Target, Nhp2 from Enterocytozoonidae (possibly a single domain): MIKIAENIANETTSKRILKEVLKKGEGLISGIKPVVKNIISYGDIKEEKFYKNEKDEELSKPIVVFDGNTEPMDLITHIPILCQRNEIKYFFVNDKKWIANKTCVFLKNIEVEKYNKIIKDL

Starting design, an 83-residue minibinder: SAEELLEEASRILDEIERKAERGEVTWDDIRALVRIFLRYAKEKGVSIYNFPEFLEEEAKKREEVRELQRRLDYLLDKLEKSQ

The site on Nhp2 is largely helical. It runs from M73 to R85, mixing nonpolar side chains (L75, I81, L82) with polar ones (D74, H78, Q84), and takes in V36 and I40 nearby. Loop residues at the N-terminus, G68 and the strand residues Y90 and F92 complete it. The binder meets this surface with its second, third and fourth helices and the loop around its Y49. All structures and changes in binding described here are computed, not measured.

## Candidate 1: N50Y and D73L

The starting design is the current lead. Its N50 rests against target I4, and its D73 forms a salt bridge with target R85. With N50Y and D73L, the candidate ranks lower. No reliable pose emerges. Leucine cannot pair with arginine, and tyrosine may crowd the loop, but either swap could be responsible.

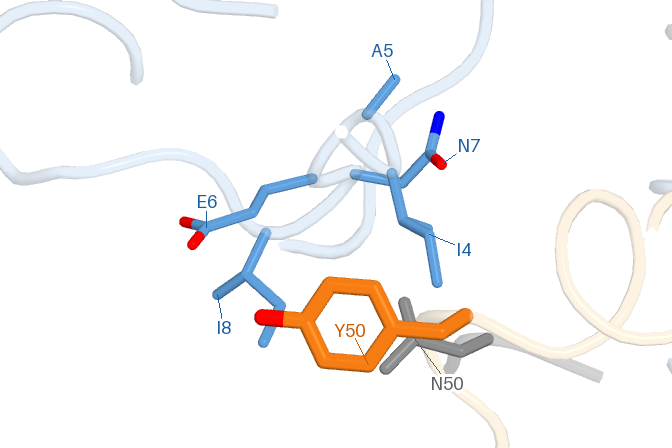
N50Y beside target I4 and N7, with the old side chain gray, the new one orange and target residues blue. Here and below, any dashes link polar atoms that lie close in one sampled model; some don't hold up in repeat predictions, and the text doesn't count them.

## Candidate 2: W27Y and D77E

Binder W27 lies against target V36, H78 and L82, while binder D77 only grazes target R85. Together, W27Y and D77E are expected to reduce affinity. The binder's placement becomes uncertain. D77E keeps its charge, so the smaller, more polar ring at 27 is the likelier cause.

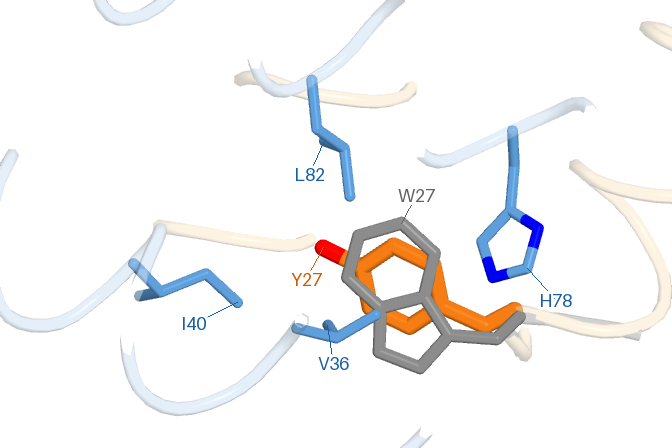
W27Y overlaid on the earlier pose, with target V36, I40, H78 and L82.

## Candidate 3: L38F and P52N

L38F replaces a binder leucine that touches target T77, and P52N a proline that sits on target P80 and I81. The pair is predicted to destabilize the complex, and no dependable pose is found. Phenylalanine may be too bulky, or asparagine too polar for its nonpolar neighbors.

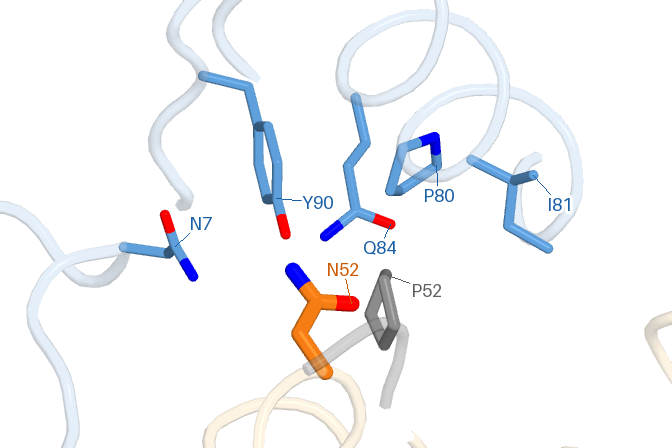
P52N overlaid on the earlier pose, near target P80, I81 and Q84.

## Candidate 4: W27Y

Here W27Y is made alone, at the binder's contact with target V36, H78 and L82. This candidate is expected to be a weaker binder, again without a clear pose. The swap is thus unfavorable by itself, probably because tryptophan's double ring fills this largely nonpolar patch better than tyrosine does.

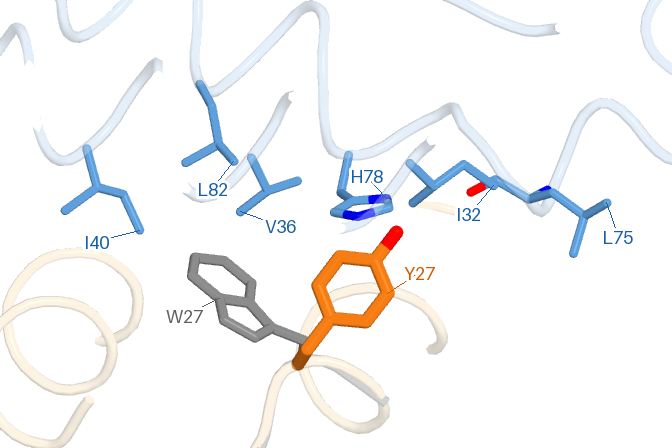
W27Y placed on the earlier pose, among target V36, L75, H78 and L82.

## Candidate 5: R35K and L72Y

Binder R35 lies against target D74 and forms a salt bridge with it, whereas binder L72 hardly reaches target I81. The combination of R35K and L72Y ranks lower. Its pose is too uncertain to read. Lysine keeps the charge but may not match arginine's hydrogen-bonding geometry, and tyrosine may need more room than leucine.

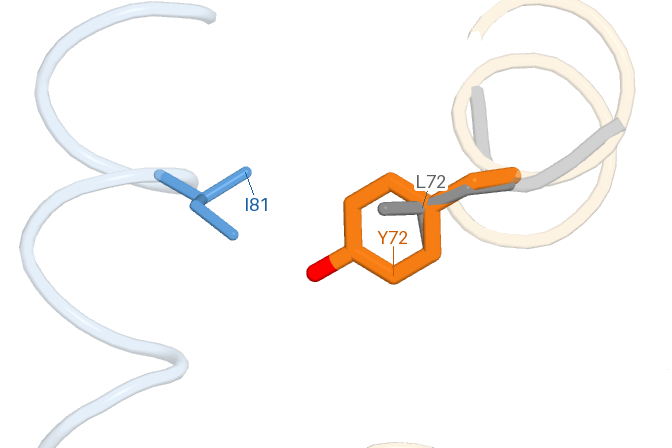
L72Y overlaid on the earlier pose, beside target I81.

## Candidate 6: V34Y

V34Y puts an aromatic ring where the binder's small valine meets target T77. The swap is predicted to destabilize the complex. No trustworthy pose results, but a plausible reading is that the helices approach too closely here to admit tyrosine.

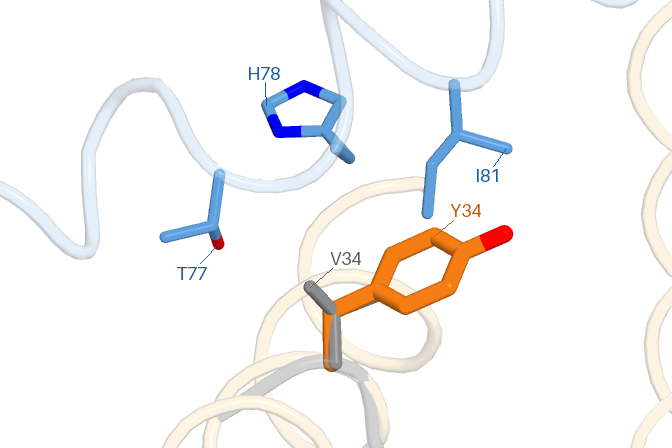
V34Y with target T77, H78 and I81.

## Candidate 7: R31I and Y49W

Binder R31 contacts target L75 and H78, hydrogen-bonding to the histidine. Binder Y49 nestles against target I8, G68 and F92 and hydrogen-bonds to the G68 backbone. Making R31I and Y49W is expected to reduce affinity, and leaves the pose unresolved. Each swap removes a hydrogen-bonding group, guanidinium or hydroxyl, so either may contribute.

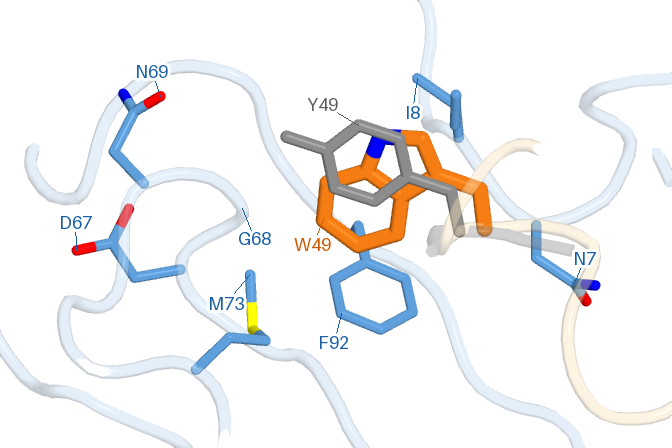
Y49W overlaid on the earlier pose, near target I8, G68, M73 and F92.

## Candidate 8: L38I and E56Y

Binder L38 rests on target T77, and binder E56 both touches and hydrogen-bonds to target Q84. With L38I and E56Y, the candidate is expected to be a much stronger binder, and it becomes the current lead. I38 keeps the T77 contact, while Y56 merely brushes Q84. These contacts do not explain the gain, and neither swap can be credited on this evidence alone.

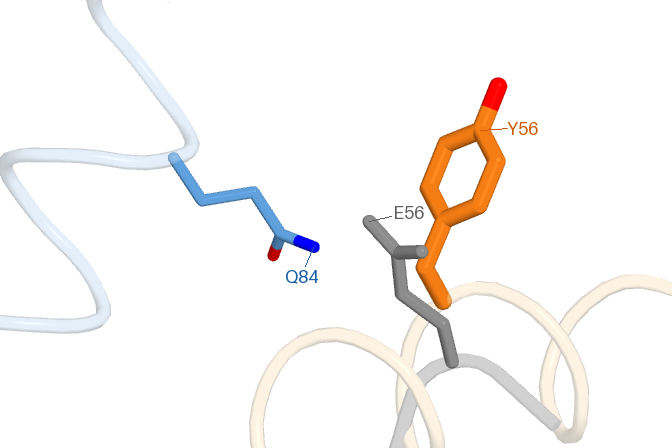
E56Y beside target Q84.

## Candidate 9: P52V

In the current lead, P52 sits on target P80 and I81, with a backbone hydrogen bond to target Q84. P52V is expected to enhance affinity and is carried forward. Valine touches P80, I81 and Q84, and binder V34 now reaches I81 too. A small nonpolar residue free of proline's ring constraint may let the third helix settle more comfortably.

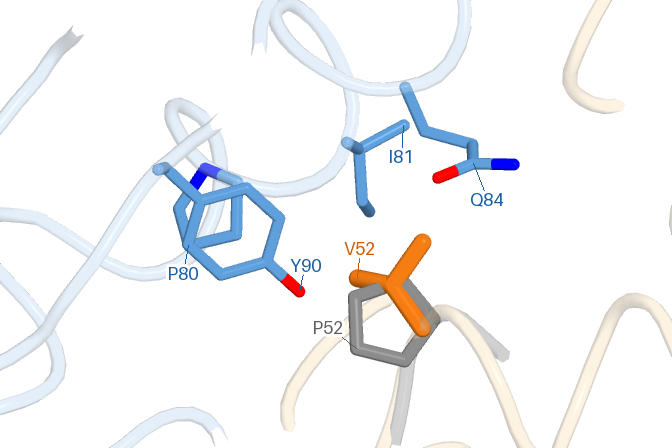
P52V with target P80, I81, Q84 and Y90.

## Candidate 10: R31Q and Y49T

R31Q changes the binder arginine that contacts target L75 and H78. Y49T changes the tyrosine that lies on target I8, G68 and F92 and hydrogen-bonds to N7 and G68. The candidate ranks far lower, with no credible pose. Threonine probably cannot fill the ring's space, and glutamine lacks arginine's reach and charge, though the two effects cannot be separated.

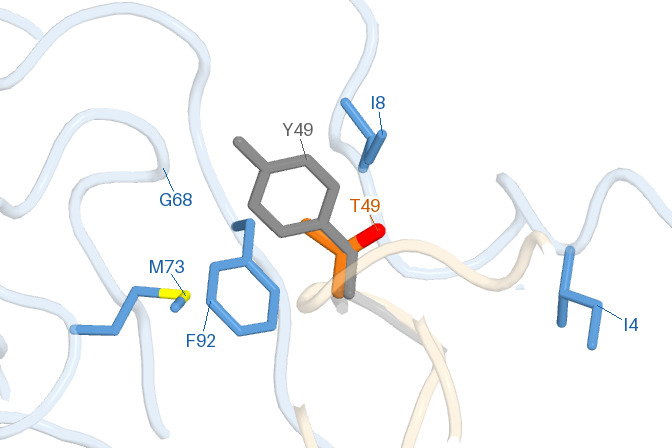
Y49T among target I4, I8, G68, M73 and F92.

## Candidate 11: W27Y and V34I

Binder W27 covers target V36, H78 and L82, and binder V34 touches target T77 and I81. Pairing W27Y with V34I is predicted to destabilize the complex greatly. Yet Y27 keeps the same partners and I34 adds H78, so the contacts alone do not account for the drop. W27Y is suspect from candidate 4, although isoleucine may also crowd the interface.

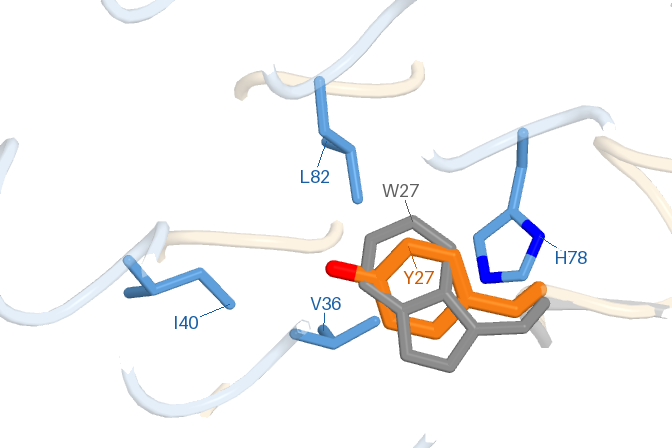
W27Y with target V36, I40, H78 and L82.

## Candidate 12: Y56E

Y56E restores the binder's original glutamate where tyrosine, in the current lead, lies against target Q84. A much weaker binder is expected. E56 scarcely meets Q84, and binder D73 loses a backbone hydrogen bond to target R85, although binder Y49 gains contact with target M73. This isolated reversal suggests that tyrosine supplied much of candidate 8's gain, perhaps by laying a broad, uncharged face over Q84.

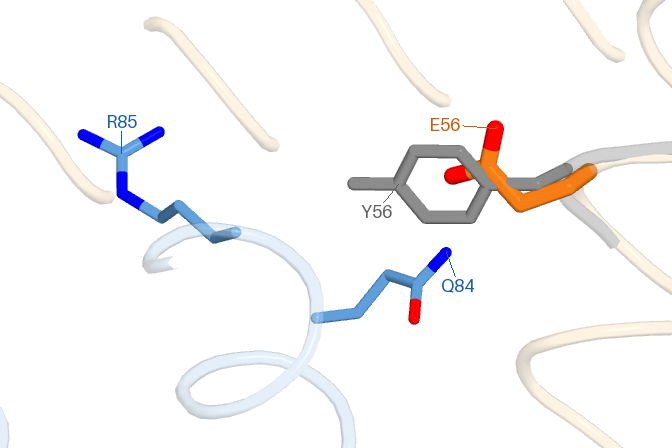
Y56E beside target Q84 and R85.

## Candidate 13: N50D and D73K

Binder N50 touches target I4 and hydrogen-bonds to N7. Binder D73 holds target R85 through a salt bridge and a backbone hydrogen bond. N50D with D73K is expected to reduce affinity sharply. The binder shifts, and its D50 pairs with target K33 while its K73 finds no lasting partner. Binder W27 leaves target V36, and binder V46 leaves target I4. Repulsion between lysine and R85 is a likely factor, but the new aspartate may also favor the displaced pose.

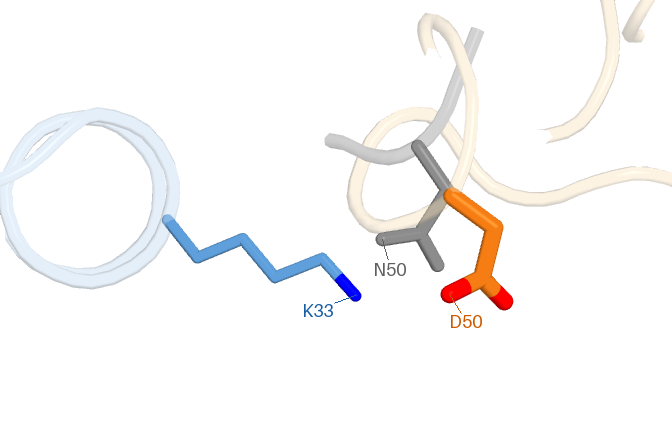
N50D and target K33, with the old binder overlaid on the new pose.

## Candidate 14: L76E and D77E

Binder L76 leans on target R85, which binder D77 only skims. With L76E and D77E the candidate ranks far lower, and no convincing pose remains. More acid near an arginine might seem attractive, but glutamate at 76 probably trades nonpolar packing for a partly buried charge among other binder acids. Neither swap is tested alone.

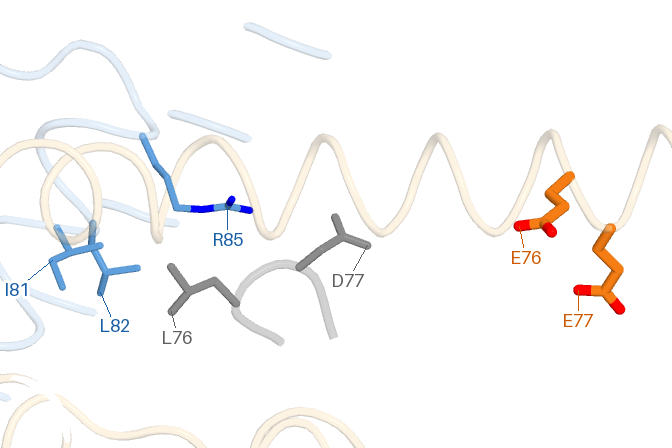
L76E and D77E overlaid on the earlier pose, with target I81, L82 and R85.

## Candidate 15: V52A and K61E

Binder V52 contacts target P80, I81 and Q84, whereas binder K61 has no consistent target partner. V52A and K61E together are predicted to stabilize the complex, giving a new current lead. A52 keeps P80 and I81, and E61 just grazes target I2. Binder F51, E53 and L76 gain contact with target P80, I4 and L82, respectively. Binder V34 and V46 lose target I81 and I4, and binder E53 loses its hydrogen bond to target Y90. Alanine may allow a closer approach, but the charge reversal could contribute as well.

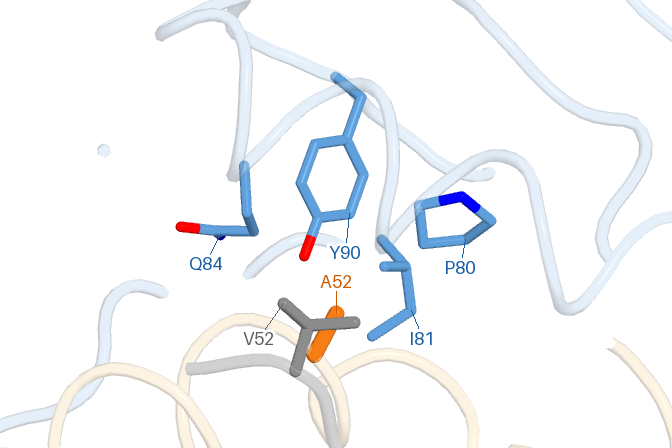
V52A with target P80, I81, Q84 and Y90.

## Candidate 16: L76F

L76F alters the binder leucine that now rests on target L82 and R85. The swap is expected to reduce affinity substantially. F76 contacts target I81 instead, and as the pose shifts, binder W27 loses target V36 and binder Y56 loses target Q84. The ring seems too bulky for leucine's place, so it may unseat the rest of the interface.

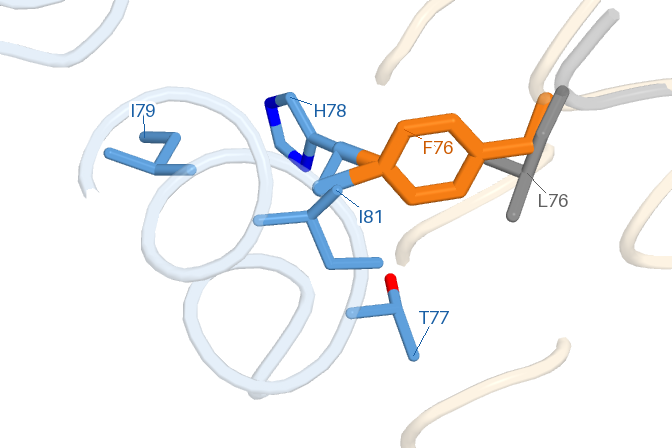
L76F near target T77, H78, I79 and I81, with the old binder overlaid on the new pose.

## What the predictions favor

The best design is candidate 15, which carries L38I, P52A, E56Y and K61E. It ranks far higher than the start, and its interface is modelled with confidence.

Final design: SAEELLEEASRILDEIERKAERGEVTWDDIRALVRIFIRYAKEKGVSIYNFAEFLYEEAKEREEVRELQRRLDYLLDKLEKSQ

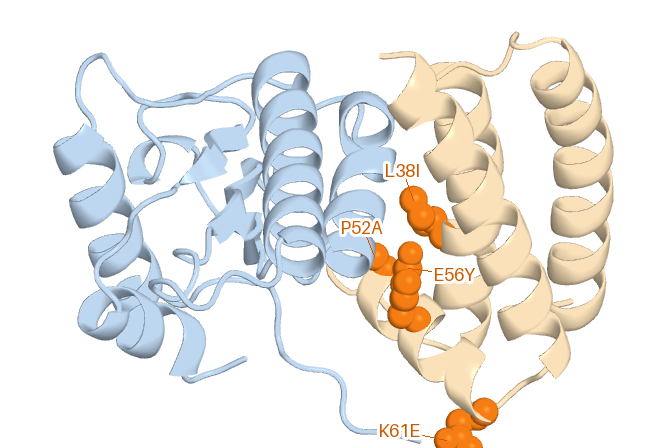
The final complex, with the target pale blue, the binder pale orange and side chains that differ from the start as orange spheres.

The predictions favor large aromatics at particular binder positions: tryptophan at 27 over target V36, H78 and L82, and tyrosine at 56 against target Q84 and R85. Compact nonpolar side chains suit the face of the target helix: valine at 34 and isoleucine at 38 on T77, alanine or valine at 52 on P80 and I81, and leucine at 76 on L82 and R85.

Other preferences are less certain, because these positions change only in paired swaps. Binder Y49 and N50 fit the target's loops around N7 and G68, binder R31 and R35 engage target H78 and D74, and binder D73 pairs with target R85, supported by binder D77 and E80.

The predictions argue against tyrosine at binder position 27 or 34, phenylalanine at 76 and glutamate at 56. More tentatively, they discourage a charge at 76 and the loss of the acid at 73.